Antibody mutations at the surface of a cytochrome b5 domain

The surface this antibody covers is a loop rich in glycine and proline, flanked by short helices, with a second loop at one edge. It belongs to a cytochrome b5 heme-binding domain-containing protein from the Parcubacteria group. The binder is an antibody Fv, made of heavy-chain and light-chain variable domains, and residues are numbered sequentially along each chain. All structures and changes in binding described here are computed predictions, unconfirmed by measurement.

Target sequence: MGDTAADTNGGQASFTLEEVAQHNSASDCWIAIHGKVYDVTSFIGNHPGGPAILQGCGKDATGLYEKRPGAGTPHSQNARDLLVSFFIGDLAPE

Starting antibody: VH: QVQLQQSGAELVRPGTSVKMSCKAAGYTFTIFTLGWIKQRPGHGLEWIGDIFPAFGITNYNEKFKVKATLTADTSSVTAYMQLSSLTSEDSAIYYCTRNEGFTPAYWGQGTLVTVSA VL: DIVMTQSPSSLAMSVGQKVTLSCKSSQSLLLSDNKEDILAWYQQKPGQSPKMLVYFADKRASGVPDRFIGSGSGTDFTLTISSVQAEDLADYFCQQSLGTTPTFGAGTKLELK

Modelled complex:
Amino acid sequence: MGDTAADTNGGQASFTLEEVAQHNSASDCWIAIHGKVYDVTSFIGNHPGGPAILQGCGKDATGLYEKRPGAGTPHSQNARDLLVSFFIGDLAPE
Amino acid sequence: QVQLQQSGAELVRPGTSVKMSCKAAGYTFTIFTLGWIKQRPGHGLEWIGDIFPAFGITNYNEKFKVKATLTADTSSVTAYMQLSSLTSEDSAIYYCTRNEGFTPAYWGQGTLVTVSA
Amino acid sequence: DIVMTQSPSSLAMSVGQKVTLSCKSSQSLLLSDNKEDILAWYQQKPGQSPKMLVYFADKRASGVPDRFIGSGSGTDFTLTISSVQAEDLADYFCQQSLGTTPTFGAGTKLELK
């Protein structure tokens, strides 16, 4: 039984980095960016930047996200808006 | 339930252009990359390029960068490929695809293009 | 570009026999930080679109019979058909999507005796 039950914090789920780390493959991929956790499993195989995004699965990928092509452009805002649709909770302190 | 319906066969003259379509259904068109692949007897399968419809981001095989133009119309849920300056080397079946796991998992039925003098 | 080399180019087999198809890439299809080889296998029957059989080197696509088995890692990959059936007459292609330009092997034509 591998259920990962998220704790609610102010009406949103909260996950530790250890919990995020259990979702570290292309078929089960969670990433943390700027303190927020995203389940990108259904999207990742269609990411316009290709397979390099897999390096962030199961990790705090803030650095990888900030290095992406087009960061700081209007397309970067569209990328942030897209991420909202994959949001599953906040990254908990320890 | 992913469906990719391509436009019909084209018989065209050298030096002209052709534009084919790929109408998508059964998934959220805007956030999944749609690719195009060429198939000729004796030359196998060649990836032409892809488009991410929400942002209009395109990637091209350098071999096809001048030959092919990829567009998408999110309101009609349709992707397009235009081939320019047609030669006999462009006679082929062209497939549109949607990825799963970075690879073309869902394929349209193909559009046959025949370039004949 | 990553070159994909398939062997044999053609093969004739009887129903029930085991078939092993080879695919080799000019460089590793596994990134150092990821867990999957970005390698797929396709079947194309005469007059039809390609059908994905295997993705990530060894993951069988939905609805694909258990007799189709992908294996290998890095640069050497195989597709095994454990007991060939009459409906398996087709061309088989391997394909990589790790590189900037996805590329296909030239294919193996499977004929039945």

At the start, heavy-chain Phe32, Thr33 and Asn99 gather around target Asn46, while heavy-chain Phe102 lies across the stretch from target Ile44 to Leu54. Heavy-chain Ile31, Phe52 and Phe55 meet the helix carrying target Leu82. The light chain reaches target Ala26, Pro51 and Leu54. Each variant is made from, and compared with, the best design so far, called the baseline.

The first variant changes heavy-chain Thr33 to Leu, Ile57 to Val and Asn99 to Thr, and is expected to be a stronger binder. Leu33, in CDR-H1, gives up the threonine's hydrogen bond to the backbone of target Asn46, but keeps the bond made by its own backbone and adds packing against target Pro48. Thr99, in CDR-H3, retains its backbone bond to target Asn46 and now packs against it too, while Val57 still touches target Pro48. A closer fit around this loop may outweigh the lost bond, though no single mutation can take the credit. All three enter the baseline.

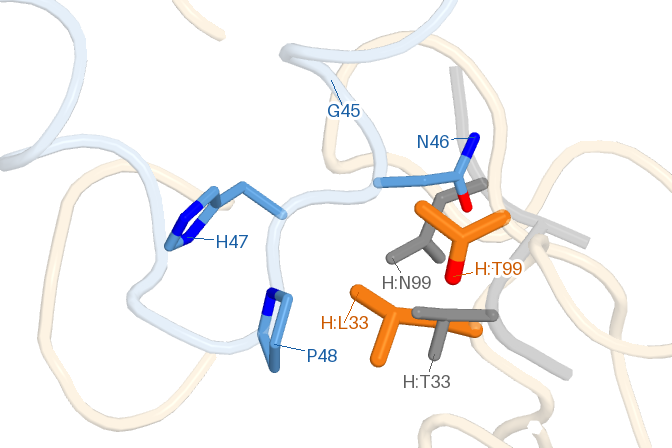
Heavy-chain Thr33 to Leu and Asn99 to Thr beside target Gly45 to Pro48, with old side chains gray, new ones orange and target residues blue. Here and below, any dashes link polar atoms that lie close in one sampled model; the discussion ignores those that don't recur across predictions.

With heavy-chain Phe52 to Val and light-chain Asn34 to Phe, the antibody is expected to be a much weaker binder. In the baseline, Phe52 of CDR-H2 rests on target Phe43 and Pro48, and Asn34 of CDR-L1 lies against target Leu54. The variant has no reliable pose, so its contacts are unknown. Aromatic rings pack well against both phenylalanine and proline, and a short valine may fail to reach them. The baseline stands.

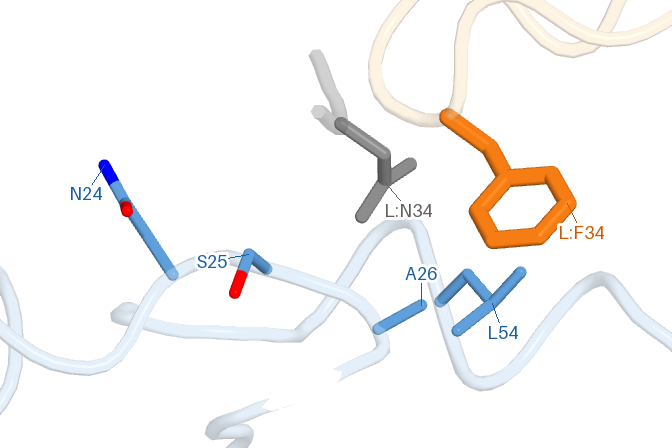
Light-chain Asn34 to Phe, with target Asn24, Ser25, Ala26 and Leu54.

Changing heavy-chain Asn59 to Tyr and light-chain Leu31 to Tyr is expected to give a much weaker binder. Asn59, in CDR-H2, hydrogen-bonds to the backbone of target Pro48, and Leu31, in CDR-L1, covers target Pro51 and Leu54. The tyrosines cannot be placed with confidence, but either ring could be too bulky for a spot that a smaller side chain already fills. Neither is kept.

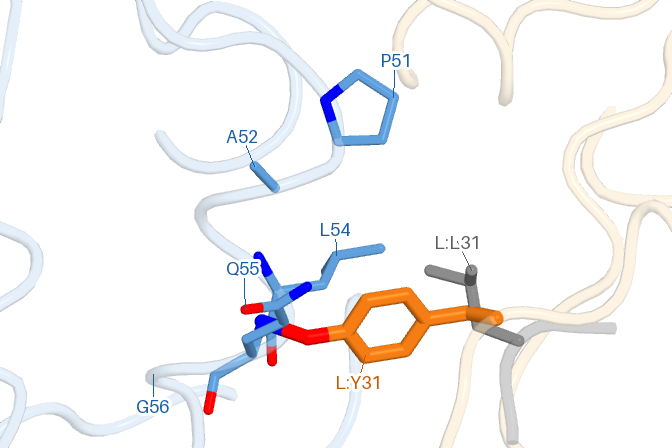
Light-chain Leu31 to Tyr near target Pro51, Ala52, Leu54, Gln55 and Gly56.

Heavy-chain Leu33 to Gln and Phe52 to Met come next, with light-chain Ile38 to Arg, and the result is expected to be a much weaker binder. Leu33 and Phe52 share target Pro48 in the baseline, while Ile38 of CDR-L1 only grazes target Leu54. No dependable pose emerges. Polar groups and a charge are costly to bury against nonpolar surface, and methionine lacks a flat ring, so any of the three could be responsible. They are dropped.

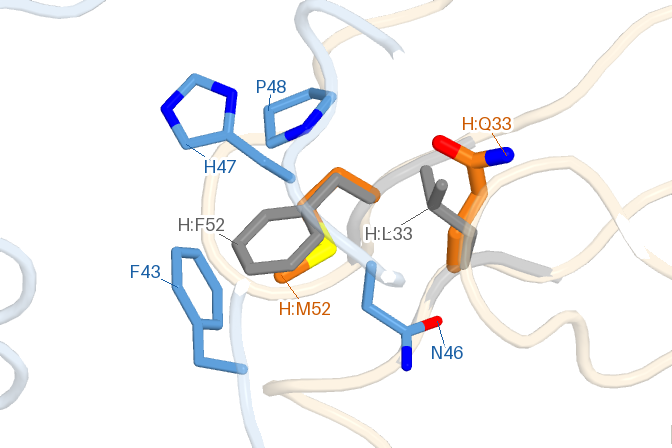
Heavy-chain Leu33 to Gln and Phe52 to Met, laid onto the earlier design's pose, with target Phe43, Asn46, His47 and Pro48.

A variant combining heavy-chain Leu33 to Val with light-chain Leu31 to Phe and Phe56 to Arg is expected to be a much weaker binder. The original residues pack against target Asn46 and Pro48, target Pro51 and Leu54, and target Ala26, respectively. Their replacements have no trustworthy placement. Valine and phenylalanine are still hydrophobic but may be the wrong size, and arginine brings a charge to a CDR-L2 position that faces a methyl group. The baseline is unchanged.

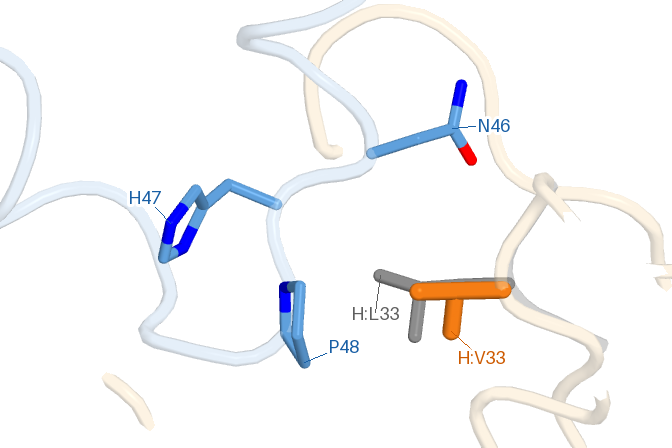
Heavy-chain Leu33 to Val, laid onto the earlier design's pose, with target Asn46, His47 and Pro48.

When heavy-chain Phe52 goes to Arg and light-chain Leu98 to Tyr, the design is expected to be a much weaker binder, and its pose is unresolved. Leu98, in CDR-L3, only brushes target Pro51 in the baseline, whereas Phe52 sits against target Phe43 and Pro48. Valine, methionine and arginine have now each replaced that ring in a losing variant. This suggests that the ring matters, although other mutations were always present. Both original residues stay.

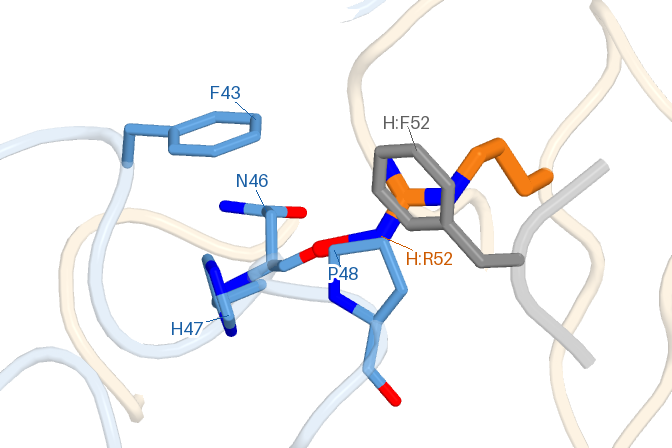
Heavy-chain Phe52 to Arg among target Phe43, Asn46, His47 and Pro48.

Light-chain Phe56 to Leu and Ser97 to Thr together are expected to make a weaker binder. In the baseline, Phe56 covers target Ala26, and Ser97 of CDR-L3 lightly touches target Pro51. Both changes are chemically mild, yet the variant cannot be positioned reliably. Leucine may cover less of the alanine, or threonine's extra methyl may crowd its neighbors. The pair is set aside.

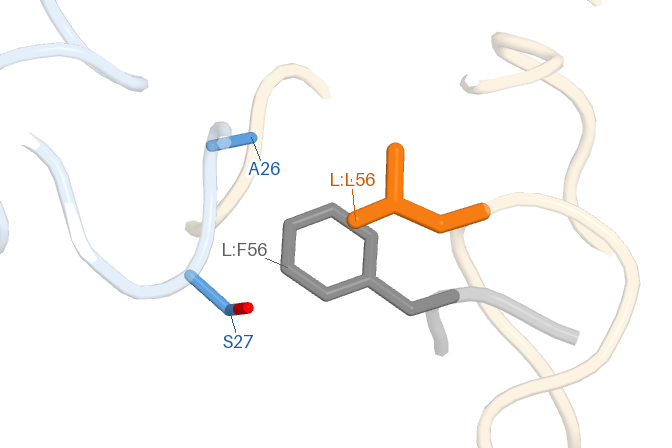
Light-chain Phe56 to Leu beside target Ala26 and Ser27.

The next variant carries heavy-chain Phe32 to Gln and Leu33 to Ser, plus light-chain Phe56 to Met, and is expected to be a much weaker binder. It removes the CDR-H1 side chains that enclose target Asn46, along with the ring over target Ala26, and yields no credible pose. Although asparagine is polar, surrounding it with polar partners may not repay the loss of close packing. None of these is retained.

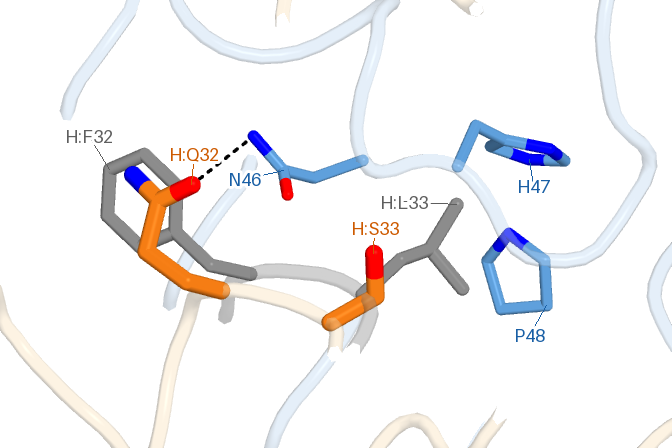
Heavy-chain Leu33 to Ser and Phe32 to Gln, with target Asn46, His47 and Pro48.

Mutating heavy-chain Ile31 to Met and Phe55 to Leu is expected to produce a stronger binder. Met31, in CDR-H1, keeps the contact with target Leu82, and Leu55, in CDR-H2, keeps those with target Asn78 and Ala79. Heavy-chain Phe52 regains its packing on target Leu82, while light-chain Glu36 loses hydrogen bonds to target Ser25 and the Ser27 backbone. A flexible methionine and a smaller leucine may let this hydrophobic cluster settle better against the helix. This becomes the baseline.

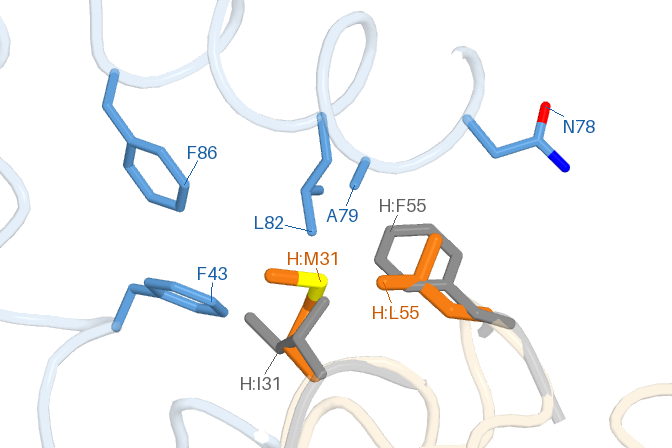
Heavy-chain Phe55 to Leu and Ile31 to Met, with the old binder laid onto the new pose, near target Phe43, Asn78, Ala79, Leu82 and Phe86.

With light-chain Ser97 to Ala and Pro102 to Leu, the design is expected to be a stronger binder. Ala97 grazes target Pro51 just as the serine did, and position 102 has no consistent target contact before or after. Nearby, light-chain Thr100 now packs against target Gly49, while light-chain Glu36 loses its bond to the target Ala26 backbone. The mutated residues' contacts do not explain the gain, which may come from a reshaped CDR-L3. Both are carried forward.

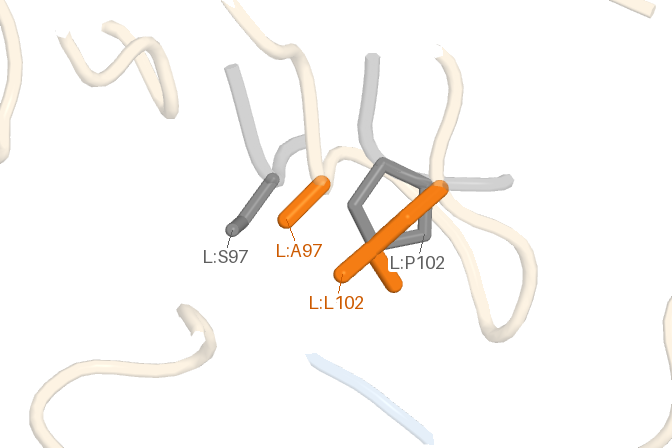
Light-chain Ser97 to Ala and Pro102 to Leu, with no target residue close enough to draw.

Heavy-chain Phe32 to Ile, paired with light-chain Ile38 to Arg, is expected to give a much weaker binder. Ile32 still packs against target Asn46, but Arg38 loses the isoleucine's contact with target Pro51 and only skims target Leu54. Heavy-chain Thr99 loses both its bond and its packing with target Asn46, and light-chain Asn34 leaves target Leu54. Arginine at this position has now appeared in two losing variants, so a long, charged side chain plausibly disturbs this nonpolar patch. The baseline holds.

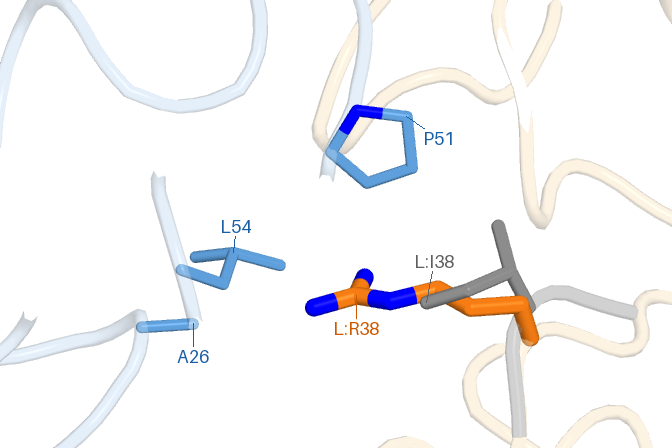
Light-chain Ile38 to Arg, with target Ala26, Pro51 and Leu54.

Changing heavy-chain Glu100 to Leu and light-chain Gly99 to Val is expected to yield a weaker binder. Glu100 of CDR-H3 had brushed target Gly45 and Asn46, and Gly99 of CDR-L3 had brushed target Gly50 and Pro51. Neither replacement makes a steady contact. Heavy-chain Leu33 and Thr99 lose their backbone bonds to target Asn46, and Thr99 trades its packing there for a side-chain hydrogen bond. The original residues may help shape the loops that hold this asparagine, and both remain.

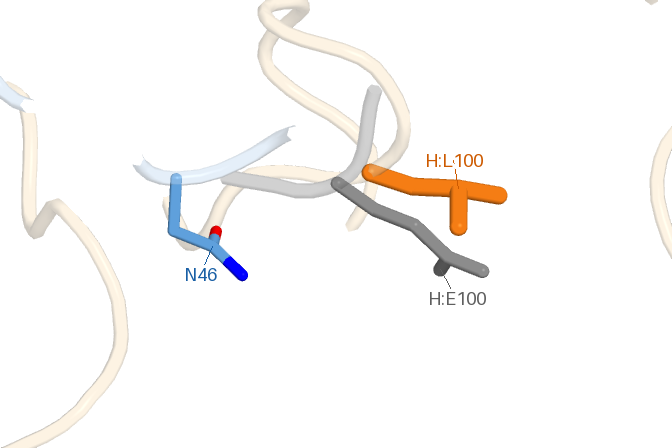
Heavy-chain Glu100 to Leu near target Asn46.

The variant with heavy-chain Phe32 to His and light-chain Thr100 to Ile is expected to be about as strong a binder as the baseline. His32 packs against target Asn46 and Ile100 against target Gly49, as their predecessors did. Histidine preserves a flat ring and isoleucine preserves threonine's branching, so shape may count for more than polarity here. With no gain, neither is adopted.

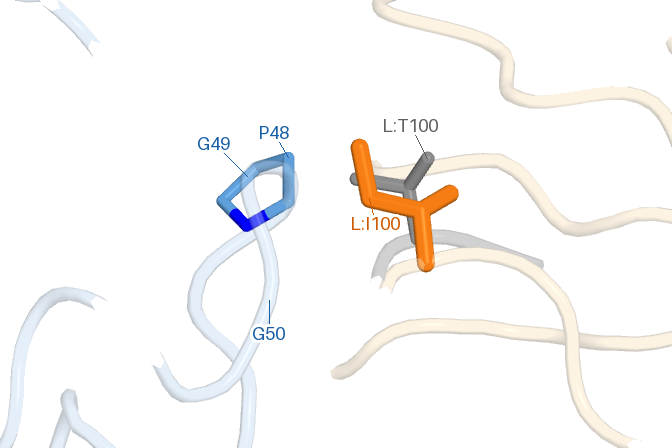
Light-chain Thr100 to Ile beside target Pro48, Gly49 and Gly50.

Taking heavy-chain Leu55 to Phe and light-chain Thr100 to Gln is expected to leave a weaker binder. Phe55 touches target Asn78, Ala79 and Leu82, just as the baseline leucine does, but Gln100 has no steady hold on target Gly49. Heavy-chain Val57 also loses target Pro48, and light-chain Leu31 loses target Pro51. A glycine has no side chain to grip, so a compact, branched neighbor may suit it better than a long, flexible one, though the returning ring could share the blame. Both are discarded.

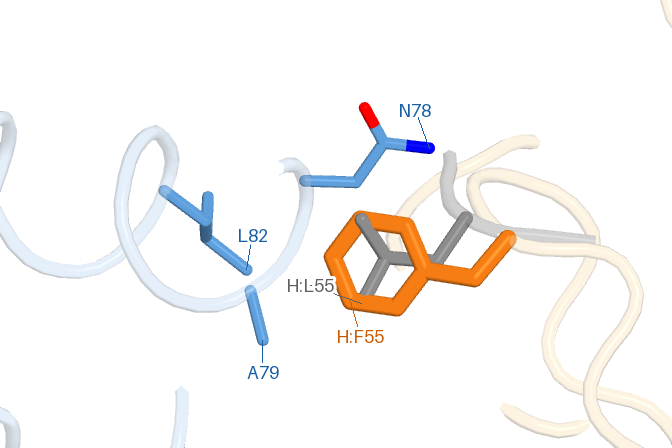
Heavy-chain Leu55 to Phe against target Asn78, Ala79 and Leu82.

Heavy-chain Ala54 to Lys and Gly101 to Asn are together expected to make a stronger binder. Lys54, in CDR-H2, just reaches target Leu82, where the alanine had no steady contact. Asn101, in CDR-H3, skims target Gly45 as the glycine did. Such light contacts do little to explain the gain, although replacing a glycine could steady the loop. Both join the baseline.

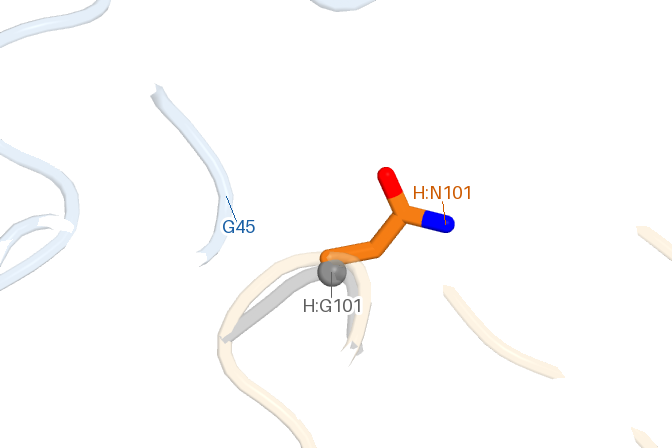
Heavy-chain Gly101 to Asn next to target Gly45.

With heavy-chain Asn59 to Phe and Phe102 to Tyr, the antibody is expected to be a much weaker binder. In the baseline, Phe102 of CDR-H3 nestles among target Ile44, Gly45, Gly50, Pro51, Ile53 and Leu54, with a backbone-to-backbone hydrogen bond to Gly45. The variant has no convincing pose. Tyrosine's hydroxyl may find neither room nor a partner in that pocket, and Phe59 lacks the amide that bonded to the target Pro48 backbone. Neither is kept.

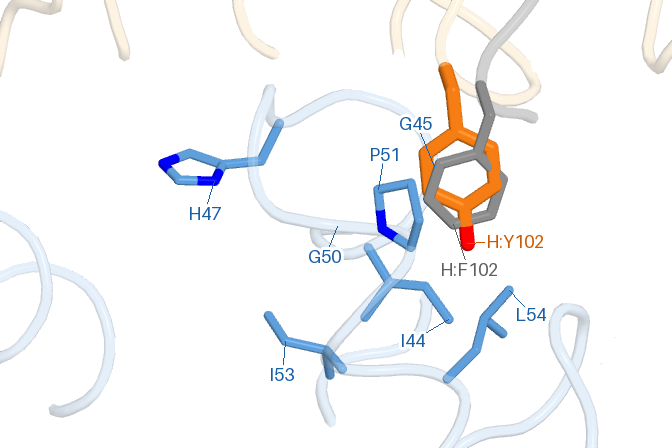
Heavy-chain Phe102 to Tyr among target Ile44, Gly45, His47, Gly50, Pro51, Ile53 and Leu54.

The best design overall carries heavy-chain Met31, Leu33, Lys54, Leu55, Val57, Thr99 and Asn101, with light-chain Ala97 and Leu102. It is expected to be a much stronger binder than the starting antibody, and its interface is modelled with confidence.

Final antibody: VH: QVQLQQSGAELVRPGTSVKMSCKAAGYTFTMFLLGWIKQRPGHGLEWIGDIFPKLGVTNYNEKFKVKATLTADTSSVTAYMQLSSLTSEDSAIYYCTRTENFTPAYWGQGTLVTVSA VL: DIVMTQSPSSLAMSVGQKVTLSCKSSQSLLLSDNKEDILAWYQQKPGQSPKMLVYFADKRASGVPDRFIGSGSGTDFTLTISSVQAEDLADYFCQQALGTTLTFGAGTKLELK

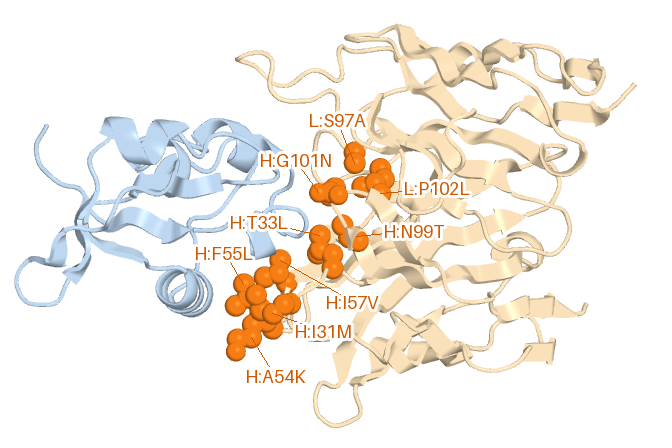
The final complex, with the target pale blue, the binder pale orange and side chains that differ from the start as orange spheres.

Because the mutations came in groups, the preferences at individual positions are inferences. The predictions favor a close fit around the target's central loop, with heavy-chain Phe102 in its pocket and Phe52 against target Phe43 and Pro48. Target Asn46 is best served by a flat ring at heavy-chain position 32, together with packing and backbone hydrogen bonds from heavy-chain Leu33 and Thr99. Heavy-chain Asn59 supplies a small polar partner for the target Pro48 backbone, while Met31 and Leu55 offer aliphatic surface to the helix bearing target Ala79 and Leu82.

On the light chain, the predictions favor aliphatic Leu31 and Ile38 over target Pro51, the ring of Phe56 on target Ala26, and a compact, branched residue at position 100 against target Gly49. Polar contacts line the rim of the final model, where light-chain Ser32 bonds to target Gln55, Lys35 bonds to the target Asn24 backbone, and Asp33 forms a salt bridge with target Lys59. The predictions argue against charges on the nonpolar patches, bulky rings at heavy-chain position 59 or light-chain position 31, removing the ring of heavy-chain Phe52 or light-chain Phe56, and changes that loosen the backbone bonds to target Asn46.